Side-chain changes in a minibinder against cytidine deaminase

The target is cytidine deaminase from Gemmatimonadota.

Target sequence: MRETLLARAREARERAYAPYSRFQVGAALEAQDGTVFLGCNVENASYGLTVCAERVAVGNAVAAGHRSFRRLALSTRAPRPTPPCGACRQVLAEFAPELEIVSEALPVDEAAPREPEGPTTGDRAHRKGTMGGTKGEMGDASPPTRPLRAEWRLDELLPHRFRMERDGEVPEHILGRTDG

Starting binder sequence: GISPERRQRIRYVLRRFASELEADVIIAIQEIRHVRRKVDDPEEREEEIEEILESFREQVEEAVELYGWMLSQQ

Structure prediction before any mutation:
């Protein structure tokens, strides 16, 4: 379930190699048969060689023979949950254009401690999101002591998915393309 | 001033931010080109392009917020 998948993403986040940004991301990618593949970001001193958590998880899954996915969980320590970046959306859409995504941001402690959970950094949580709906307000609904979550479907994060639902047309992603 | 470690982190975070923005721009351009090629109805075409631009704006705002927070850390 989502709680178990998020717990796996947290586990992966703890192993991230992020000495340069100190921002750790964990990913847990669930294949159609329920098998879970983990990833975490792996930074490199050459900035363009950094690999994001989502792409590591996809690589592990594909190398293990899995190409059909139904859910992705992301875990960070950040003020709010963030969706995958545009590049990672493209990578995920290659295999699962309707992927369900849950992202959590674990809280940052109040001013006294900078890190609520030890050496790993980051945080932020948000309650829930569809495309563009996870951008919470600073200061009002920012509960520093509890996790925040946001959820999307990947096709909501890619604008061409809305054309399918508006007109009843055959979706472009059924043709196997997500590039422009 | 700024410690060498903090300077290295600032450079790293800014480069990640720039890389993410570049990817968002490239994807938005590809989506707009696709809509211009495949959507014949001018009104539908304009509406789809506006949706792409709104999604792009939201992605940029999300990135600014996250990377700005990362830069504010010690």
């Amino acid at each position: 379930m989502r709680e178990t998948l998020l717990a796996r993403a947290r586990e992966a986040r703890e192993r991230a190699y992020a000495p340069y940004s100190r921002f750790q991301v964990g990913a847990a990618l669930e294949a159609q048969d329920g098998t879970v593949f983990l990833g975490c970001n792996v930074e490199n001193a050459s900035y363009g060689l950094t690999v994001c958590a989502e792409r590591v998880a996809v690589g592990n899954a594909v190398a293990a023979g899995h190409r059909s996915f139904r859910r992705l969980a992301l875990s960070t320590r950040a003020p709010r949950p963030t969706p995958p970046c545009g590049a990672c959306r493209q990578v995920l859409a290659e295999f699962a254009p309707e992927l369900e995504i849950v992202s959590e941001a674990l809280p940052v402690d109040e001013a006294a401690p900078r890190e609520p959970e030890g050496p790993t950094t980051g945080d932020r949580a948000h309650r829930k999101g569809t495309m563009g709906g996870t951008k919470g307000e600073m200061g009002d609904a920012s509960p520093p002591t509890r996790p925040l979550r946001a959820e999307w479907r990947l096709d909501e994060l890619l604008p061409h998915r809305f054309r399918m639902e508006r007109d009843g047309e055959v979706p472009e992603h059924i043709l196997g393309r997500t590039d422009g | 001033g700024i410690s060498p470690e903090r300077r290295q982190r600032i450079r790293y975070v800014l480069r990640r931010f720039a890389s993410e923005l570049e990817a968002d721009v490239i994807i938005a351009i590809q989506e707009i080109r696709h809509v211009r090629r495949k959507v014949d109805d001018p009104e539908e075409r304009e509406e789809e392009i506006e949706e792409i631009l709104e999604s792009f704006r939201e992605q940029v705002e999300e990135a600014v917020e996250l990377y700005g927070w990362m830069l504010s850390q010690q």

All structures and outcomes here are computed, so each verdict reflects a predicted interface and not a measured affinity.

Step 1. A23M scores about level with the starting design. The binder's Ala23, on the first helix, only grazes the target's Ala87, and the longer methionine packs against it. The binder also shifts, bringing its Gln30 against the target's Phe162. These added contacts bring no clear benefit, and the change is not kept.

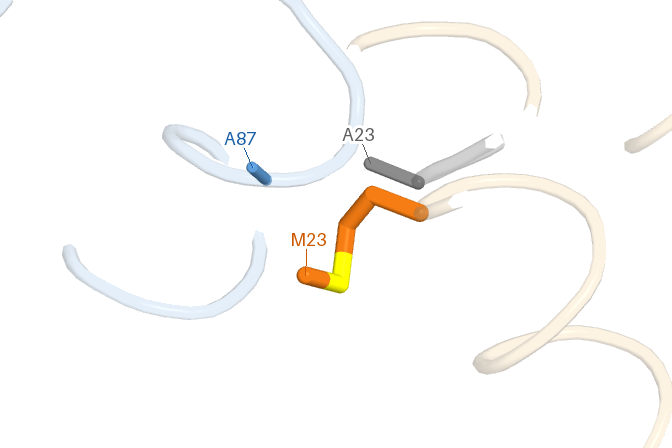
A23M beside the target's Ala87, with the old side chain in gray, the new one in orange and the target in blue. Only one of the repeated predictions is pictured each time, with dashes for its possible hydrogen bonds; some don't hold up in repeat predictions, and the text doesn't count them.

Step 2. Q8I leaves predicted binding essentially unchanged. Gln8, on the binder's first helix, just brushes the target's Tyr20, while isoleucine finds no lasting partner. The pose moves, and the binder's Gln30 again meets the target's Phe162. The glutamine apparently has little to lose at this edge of the interface, and the starting design stays.

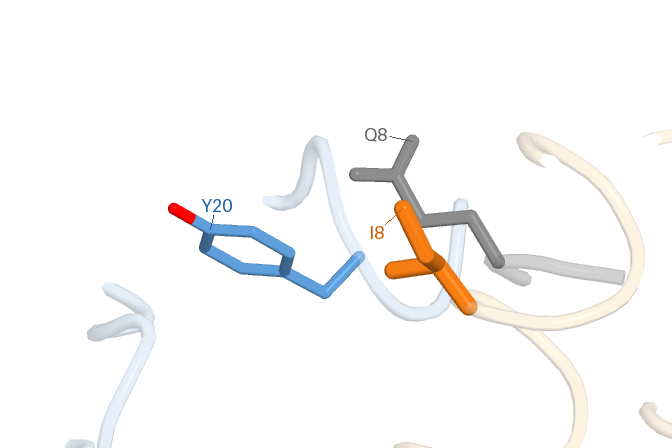
Q8I near the target's Tyr20.

Step 3. E62M+M70W is predicted to impair binding. On the binder's second helix, Glu62 forms a salt bridge with the target's Arg89, and Met70 lies against the target's Phe23. The variant cannot be placed reliably, so its contacts are unknown. Losing the charge pair could be the cost, or a rigid indole may fit poorly where a flexible methionine sits. Neither change is carried forward.

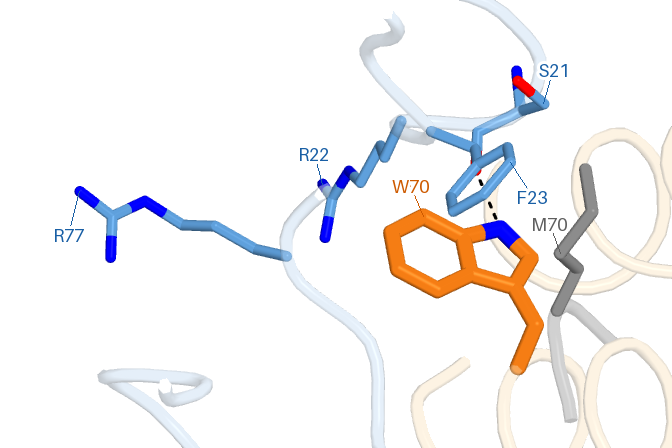
M70W with the target's Ser21, Arg22, Phe23 and Arg77.

Step 4. With Y12R+R16Y, the modelled interaction gets weaker. The binder's Tyr12, on the first helix, nestles among the target's Tyr20, Ser21, Glu43 and Tyr47 and hydrogen-bonds to its Thr50. One turn along, the binder's Arg16 makes a salt bridge with that same glutamate. No dependable pose emerges for the variant. Arginine is probably a poor substitute for a ring that both fills this site and offers a hydroxyl, though the new tyrosine at position 16 may share the blame. Both are dropped.

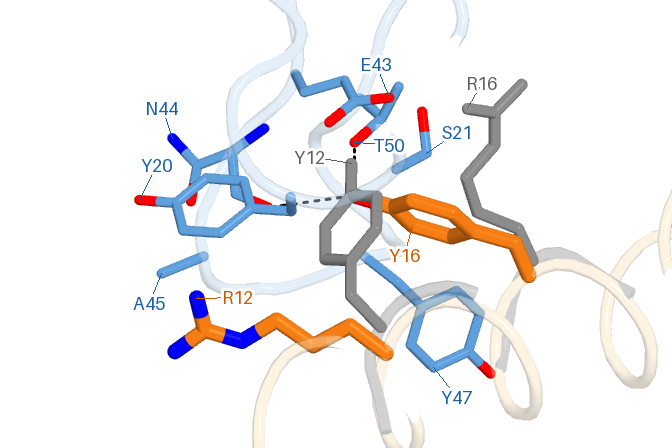
Y12R+R16Y among the target's Tyr20, Ser21, Glu43, Tyr47 and Thr50.

Step 5. R37Q+E47W scores much the same as the best design so far. Neither Arg37 on the binder's first helix nor Glu47 on its second holds a steady contact with the target, and the same goes for their replacements, which probably explains the indifference. A shift in pose lets the binder's Ser55 hydrogen-bond to the backbone of the target's Leu157, but the pair is not retained.

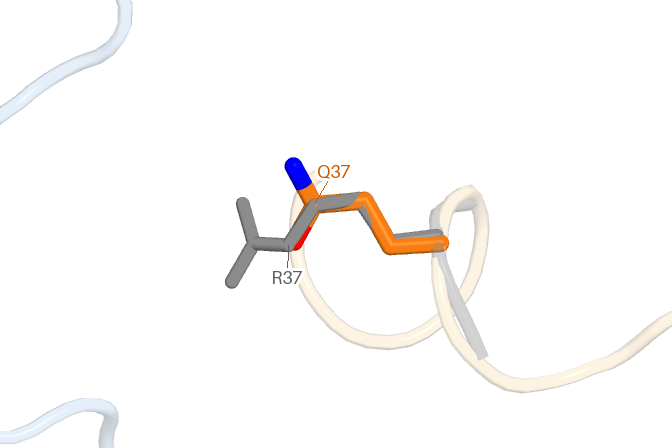
R37Q, with the old binder laid onto the new pose and no target residue near enough to draw.

Step 6. Y12L+W69A scores far below the best design so far. The binder's Tyr12 gives up its ring and the hydroxyl that can bond to the target's Thr50. On the second helix, the binder's Trp69 spreads across the target's Phe23, Ala78, Pro79 and Val108, a hydrophobic patch that alanine is too small to cover. The variant has no trustworthy pose. The likely reading is that aromatic anchoring matters greatly, although the loss cannot be divided between the two positions. The starting design stands.

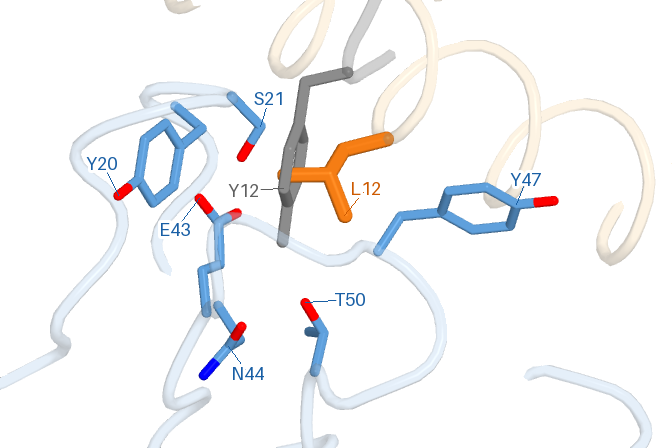
Y12L with the target's Tyr20, Ser21, Glu43, Asn44, Tyr47 and Thr50.

Step 7. E65K+L66F weakens the modelled interaction. Glu65, on the binder's second helix, lies along the target's Arg80 and forms a salt bridge with it, while the binder's Leu66 rests on the target's Phe23. The new side chains cannot be located with confidence. Lysine would put a positive charge beside an arginine, and phenylalanine might crowd a ring already contacted by the binder's Trp69 and Met70. Either could account for the result, and neither is kept.

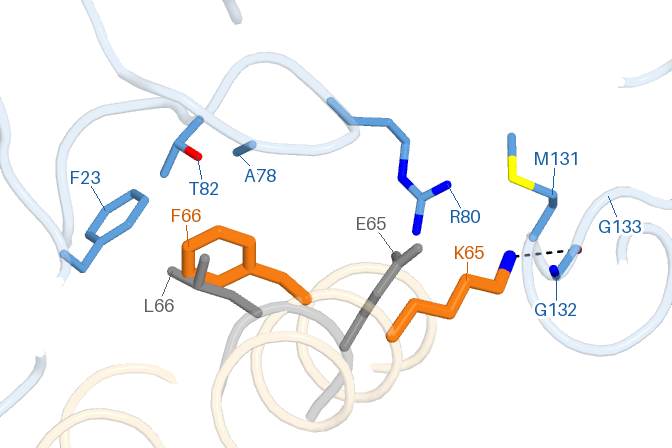
E65K+L66F near the target's Phe23, Ala78, Arg80 and Thr82.

Step 8. R16M+E31Q is predicted to improve binding. Both changes are on the binder's first helix. Position 16 trades its salt bridge with the target's Glu43 for methionine packing against the target's Ser21. The binder's Glu31 only skims the target's Leu158, Pro159 and His160, whereas glutamine lies against that histidine and hydrogen-bonds to its backbone. An amide can donate a hydrogen bond where a carboxylate cannot, which may suit this loop, but neither change is tested alone. The pose also shifts, setting the binder's Gln30 on the target's Phe162. This becomes the best design so far.

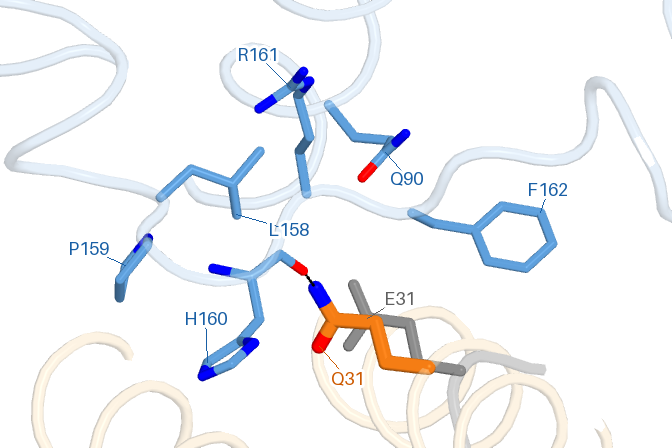
E31Q with the target's Gln90 and its loop from Leu158 to Phe162.

Step 9. Q30L+E58K makes no appreciable difference to predicted binding. At binder position 30, leucine leans on the target's Phe162 as glutamine does, suggesting that the ring accepts either neighbour. Glu58, on the binder's second helix, has only a glancing contact with the target's Arg127, and lysine has no stable one in the shifted pose. The design from step 8 remains in place.

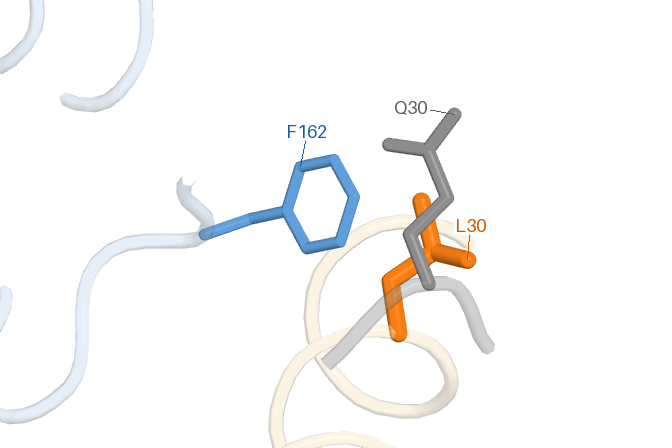
Q30L beside the target's Phe162.

Step 10. H34Y+Q74V scores below the best design so far. The binder's His34, on the first helix, lightly touches the target's Phe162 and Arg163; after a shift in pose, tyrosine grazes only the arginine. At the binder's C-terminus, Gln74 has a faint contact with the target's Arg22 that valine lacks. Such marginal contacts do not really explain the drop. The pair is set aside.

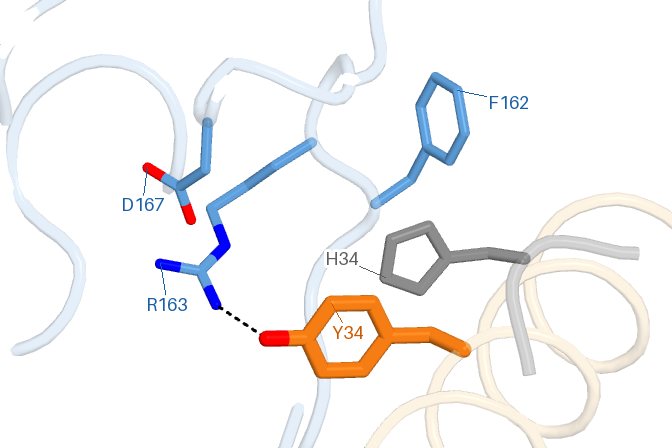
H34Y with the target's Phe162, Arg163 and Asp167.

Step 11. For R9W+Q74L, the prediction is impaired binding. Arg9, early in the binder's first helix, lies against the target's Ser21 and Arg22, which puts two positive charges close together. Tryptophan removes that pairing and contacts the target's Tyr20 and Arg22, while leucine at binder position 74 loses the light touch on that arginine. Elsewhere, the binder's Val35, Ser55 and Gln59 pick up the target's His160, Leu157 backbone and Arg89, respectively. The contacts give no clear reason for the loss, and neither change goes forward.

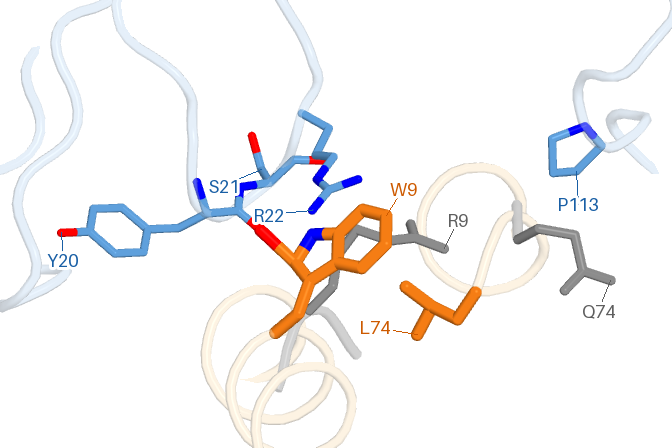
R9W+Q74L with the target's Tyr20, Ser21, Arg22 and Pro113.

Step 12. E20F+E51D gives a weaker modelled interaction. Phenylalanine at position 20, on the binder's first helix, sits against the target's Cys85 as the glutamate does. On the second helix, the binder's Glu51 hydrogen-bonds to the target's His160, and aspartate, one methylene shorter, loses that contact. Lost reach is a plausible cause, though the bulky ring may also contribute. The pose moves and brings the binder's Gln59 onto the target's Arg89, but the variant is dropped.

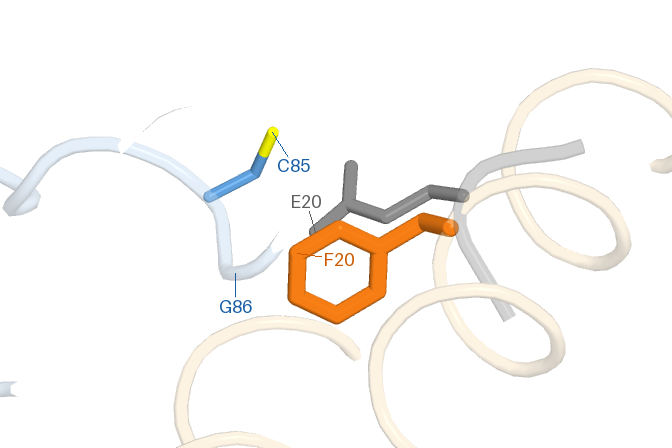
E20F beside the target's Cys85 and Gly86.

Step 13. R15E+H34N scores on a par with the best design so far. The binder's Arg15, on the first helix, lies against the target's Tyr47, which glutamate hardly reaches. In the shifted pose, the binder's Asn34 settles on the target's Phe162 more fully than histidine does. A small loss and a small gain may cancel, or both may be unimportant. Neither is adopted.

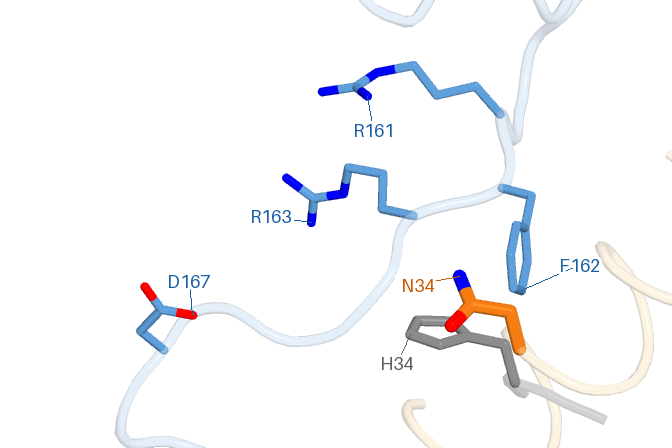
H34N with the target's Arg161, Phe162, Arg163 and Asp167.

Step 14. With E20Q+S55V, the modelled interaction gets stronger. Both binder positions keep their partners: Gln20 touches the target's Cys85, and Val55, on the second helix, touches the target's Pro159. Valine is plausibly a better match than serine for the nonpolar proline ring, and glutamine keeps glutamate's shape without its charge. As the pose adjusts, the binder's Met16 reaches the target's Tyr47, and the binder's Asp24 hydrogen-bonds to the backbone of the target's Gly86. The binder's Gln31 moves its backbone bond from the target's His160 to Pro159. The gain belongs to the pair, and both changes are carried forward.

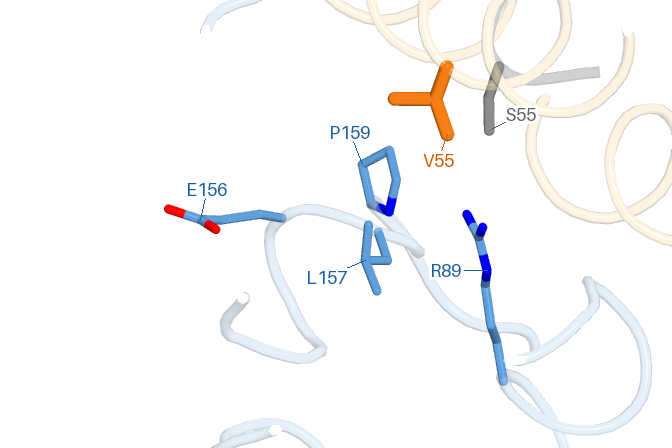
S55V with the target's Arg89, Glu156, Leu157 and Pro159.

Step 15. E48A scores far above the best design so far. Glu48, on the binder's second helix, both touches and hydrogen-bonds to the target's His160, and alanine keeps only the packing. However, the binder's Glu51 now lies against that histidine and takes over the hydrogen bond, and the binder's Lys38 gains a salt bridge with the target's Glu165. Trimming the side chain probably relieves crowding or competition between two carboxylates around one histidine. As the only change, E48A earns the credit and is kept.

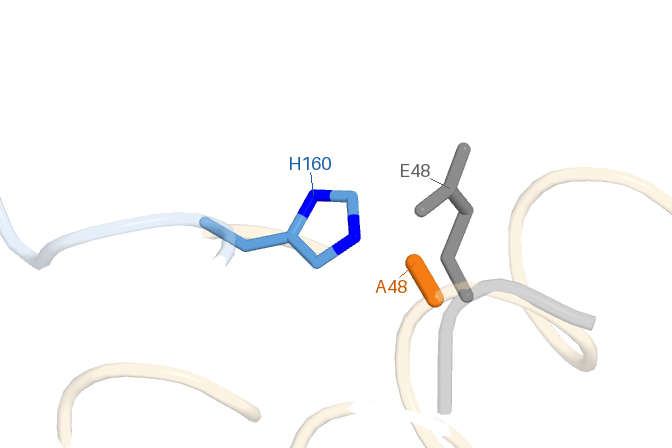
E48A beside the target's His160.

Step 16. H34N+R37E leaves the modelled interaction about as strong as before. The binder's His34 by now rests on the target's Phe162, and asparagine does likewise. The binder's Arg37 just brushes the same ring, while glutamate makes no steady contact. With the packing preserved, little seems to be at stake, and the design from step 15 stays.

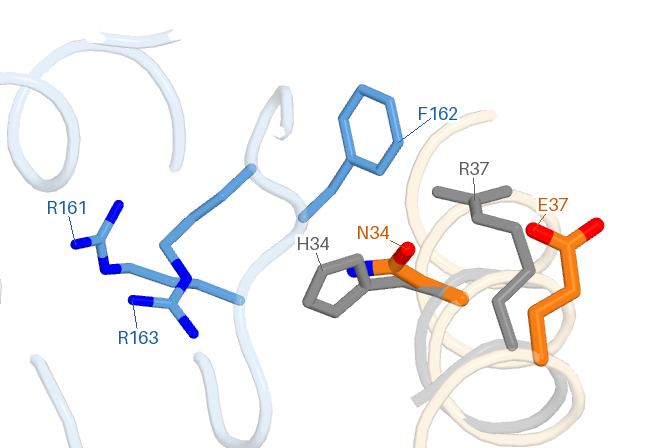
H34N+R37E near the target's Arg161, Phe162 and Arg163.

Step 17. E22R+Q59N is predicted neither to improve nor to impair binding. Position 22, on the binder's first helix, has no lasting target contact with either side chain. On the second helix, the binder's Asn59 keeps glutamine's packing against the target's Arg89 and adds a hydrogen bond to it. The binder's Ile27 and Val55 also gain contacts with the target's Ala87 and Leu157, respectively. Why these additions bring no advantage is unclear, and the pair is not kept.

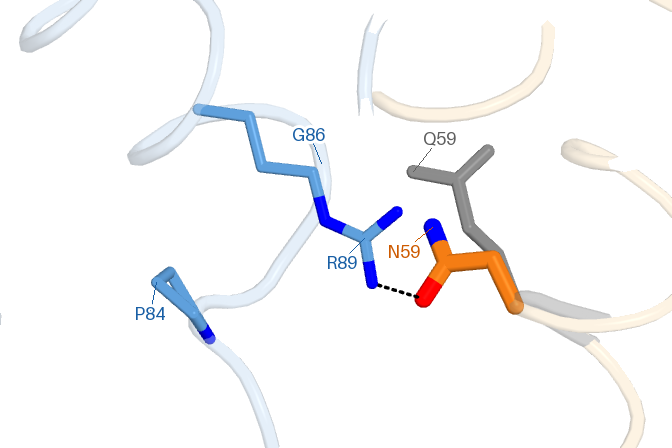
Q59N with the target's Pro84, Gly86 and Arg89, the old binder laid onto the new pose.

The best design overall is the one from step 15. It carries R16M+E20Q+E31Q+E48A+S55V, scores far above the start and has a confidently predicted interface.

Final binder sequence: GISPERRQRIRYVLRMFASQLEADVIIAIQQIRHVRRKVDDPEEREEAIEEILEVFREQVEEAVELYGWMLSQQ

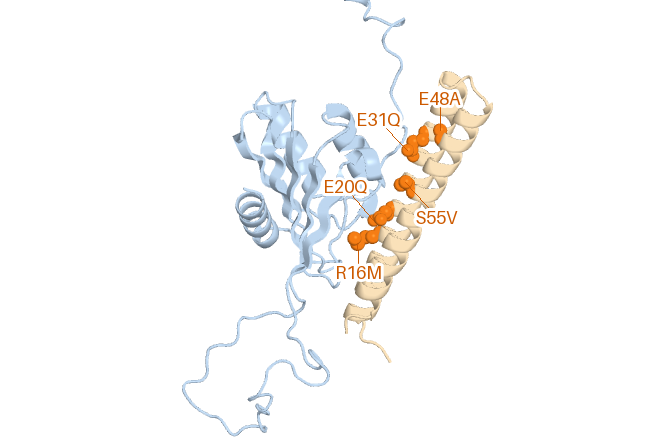
The final complex, with the target in pale blue, the binder in pale orange and the side chains that differ from the start as orange spheres.

Against this target, the predictions favor a binder with two aromatic anchors. Its Tyr12 sits among the target's Tyr20, Glu43, Ala45 and Tyr47 and hydrogen-bonds to the target's Thr50 and Asn44 backbone. Its Trp69, flanked by Leu66 and Met70, covers the hydrophobic patch around the target's Phe23, with the binder's Glu65 pairing with the target's Arg80 nearby.

Along the target's loop from Pro159 to Glu165, the clearest preference is for a small alanine at binder position 48, where the model has the binder's Glu51 bonding to the target's His160 and the binder's Lys38 to the target's Glu165. On the evidence of paired changes, the predictions also favor neutral amides at binder positions 20 and 31 and nonpolar side chains at 16 and 55. Around the target's Phe162 there is some latitude, with leucine tolerated at binder position 30 and asparagine at 34.

The predictions argue against glutamate at binder position 48 and against stripping out the aromatic anchors. They also disfavor the pairs that reverse the charge at 65, shorten the acid at 51, make 62 or 74 hydrophobic, or put large rings at 9, 16, 20, 34, 66 or 70, though none of those changes is tested alone.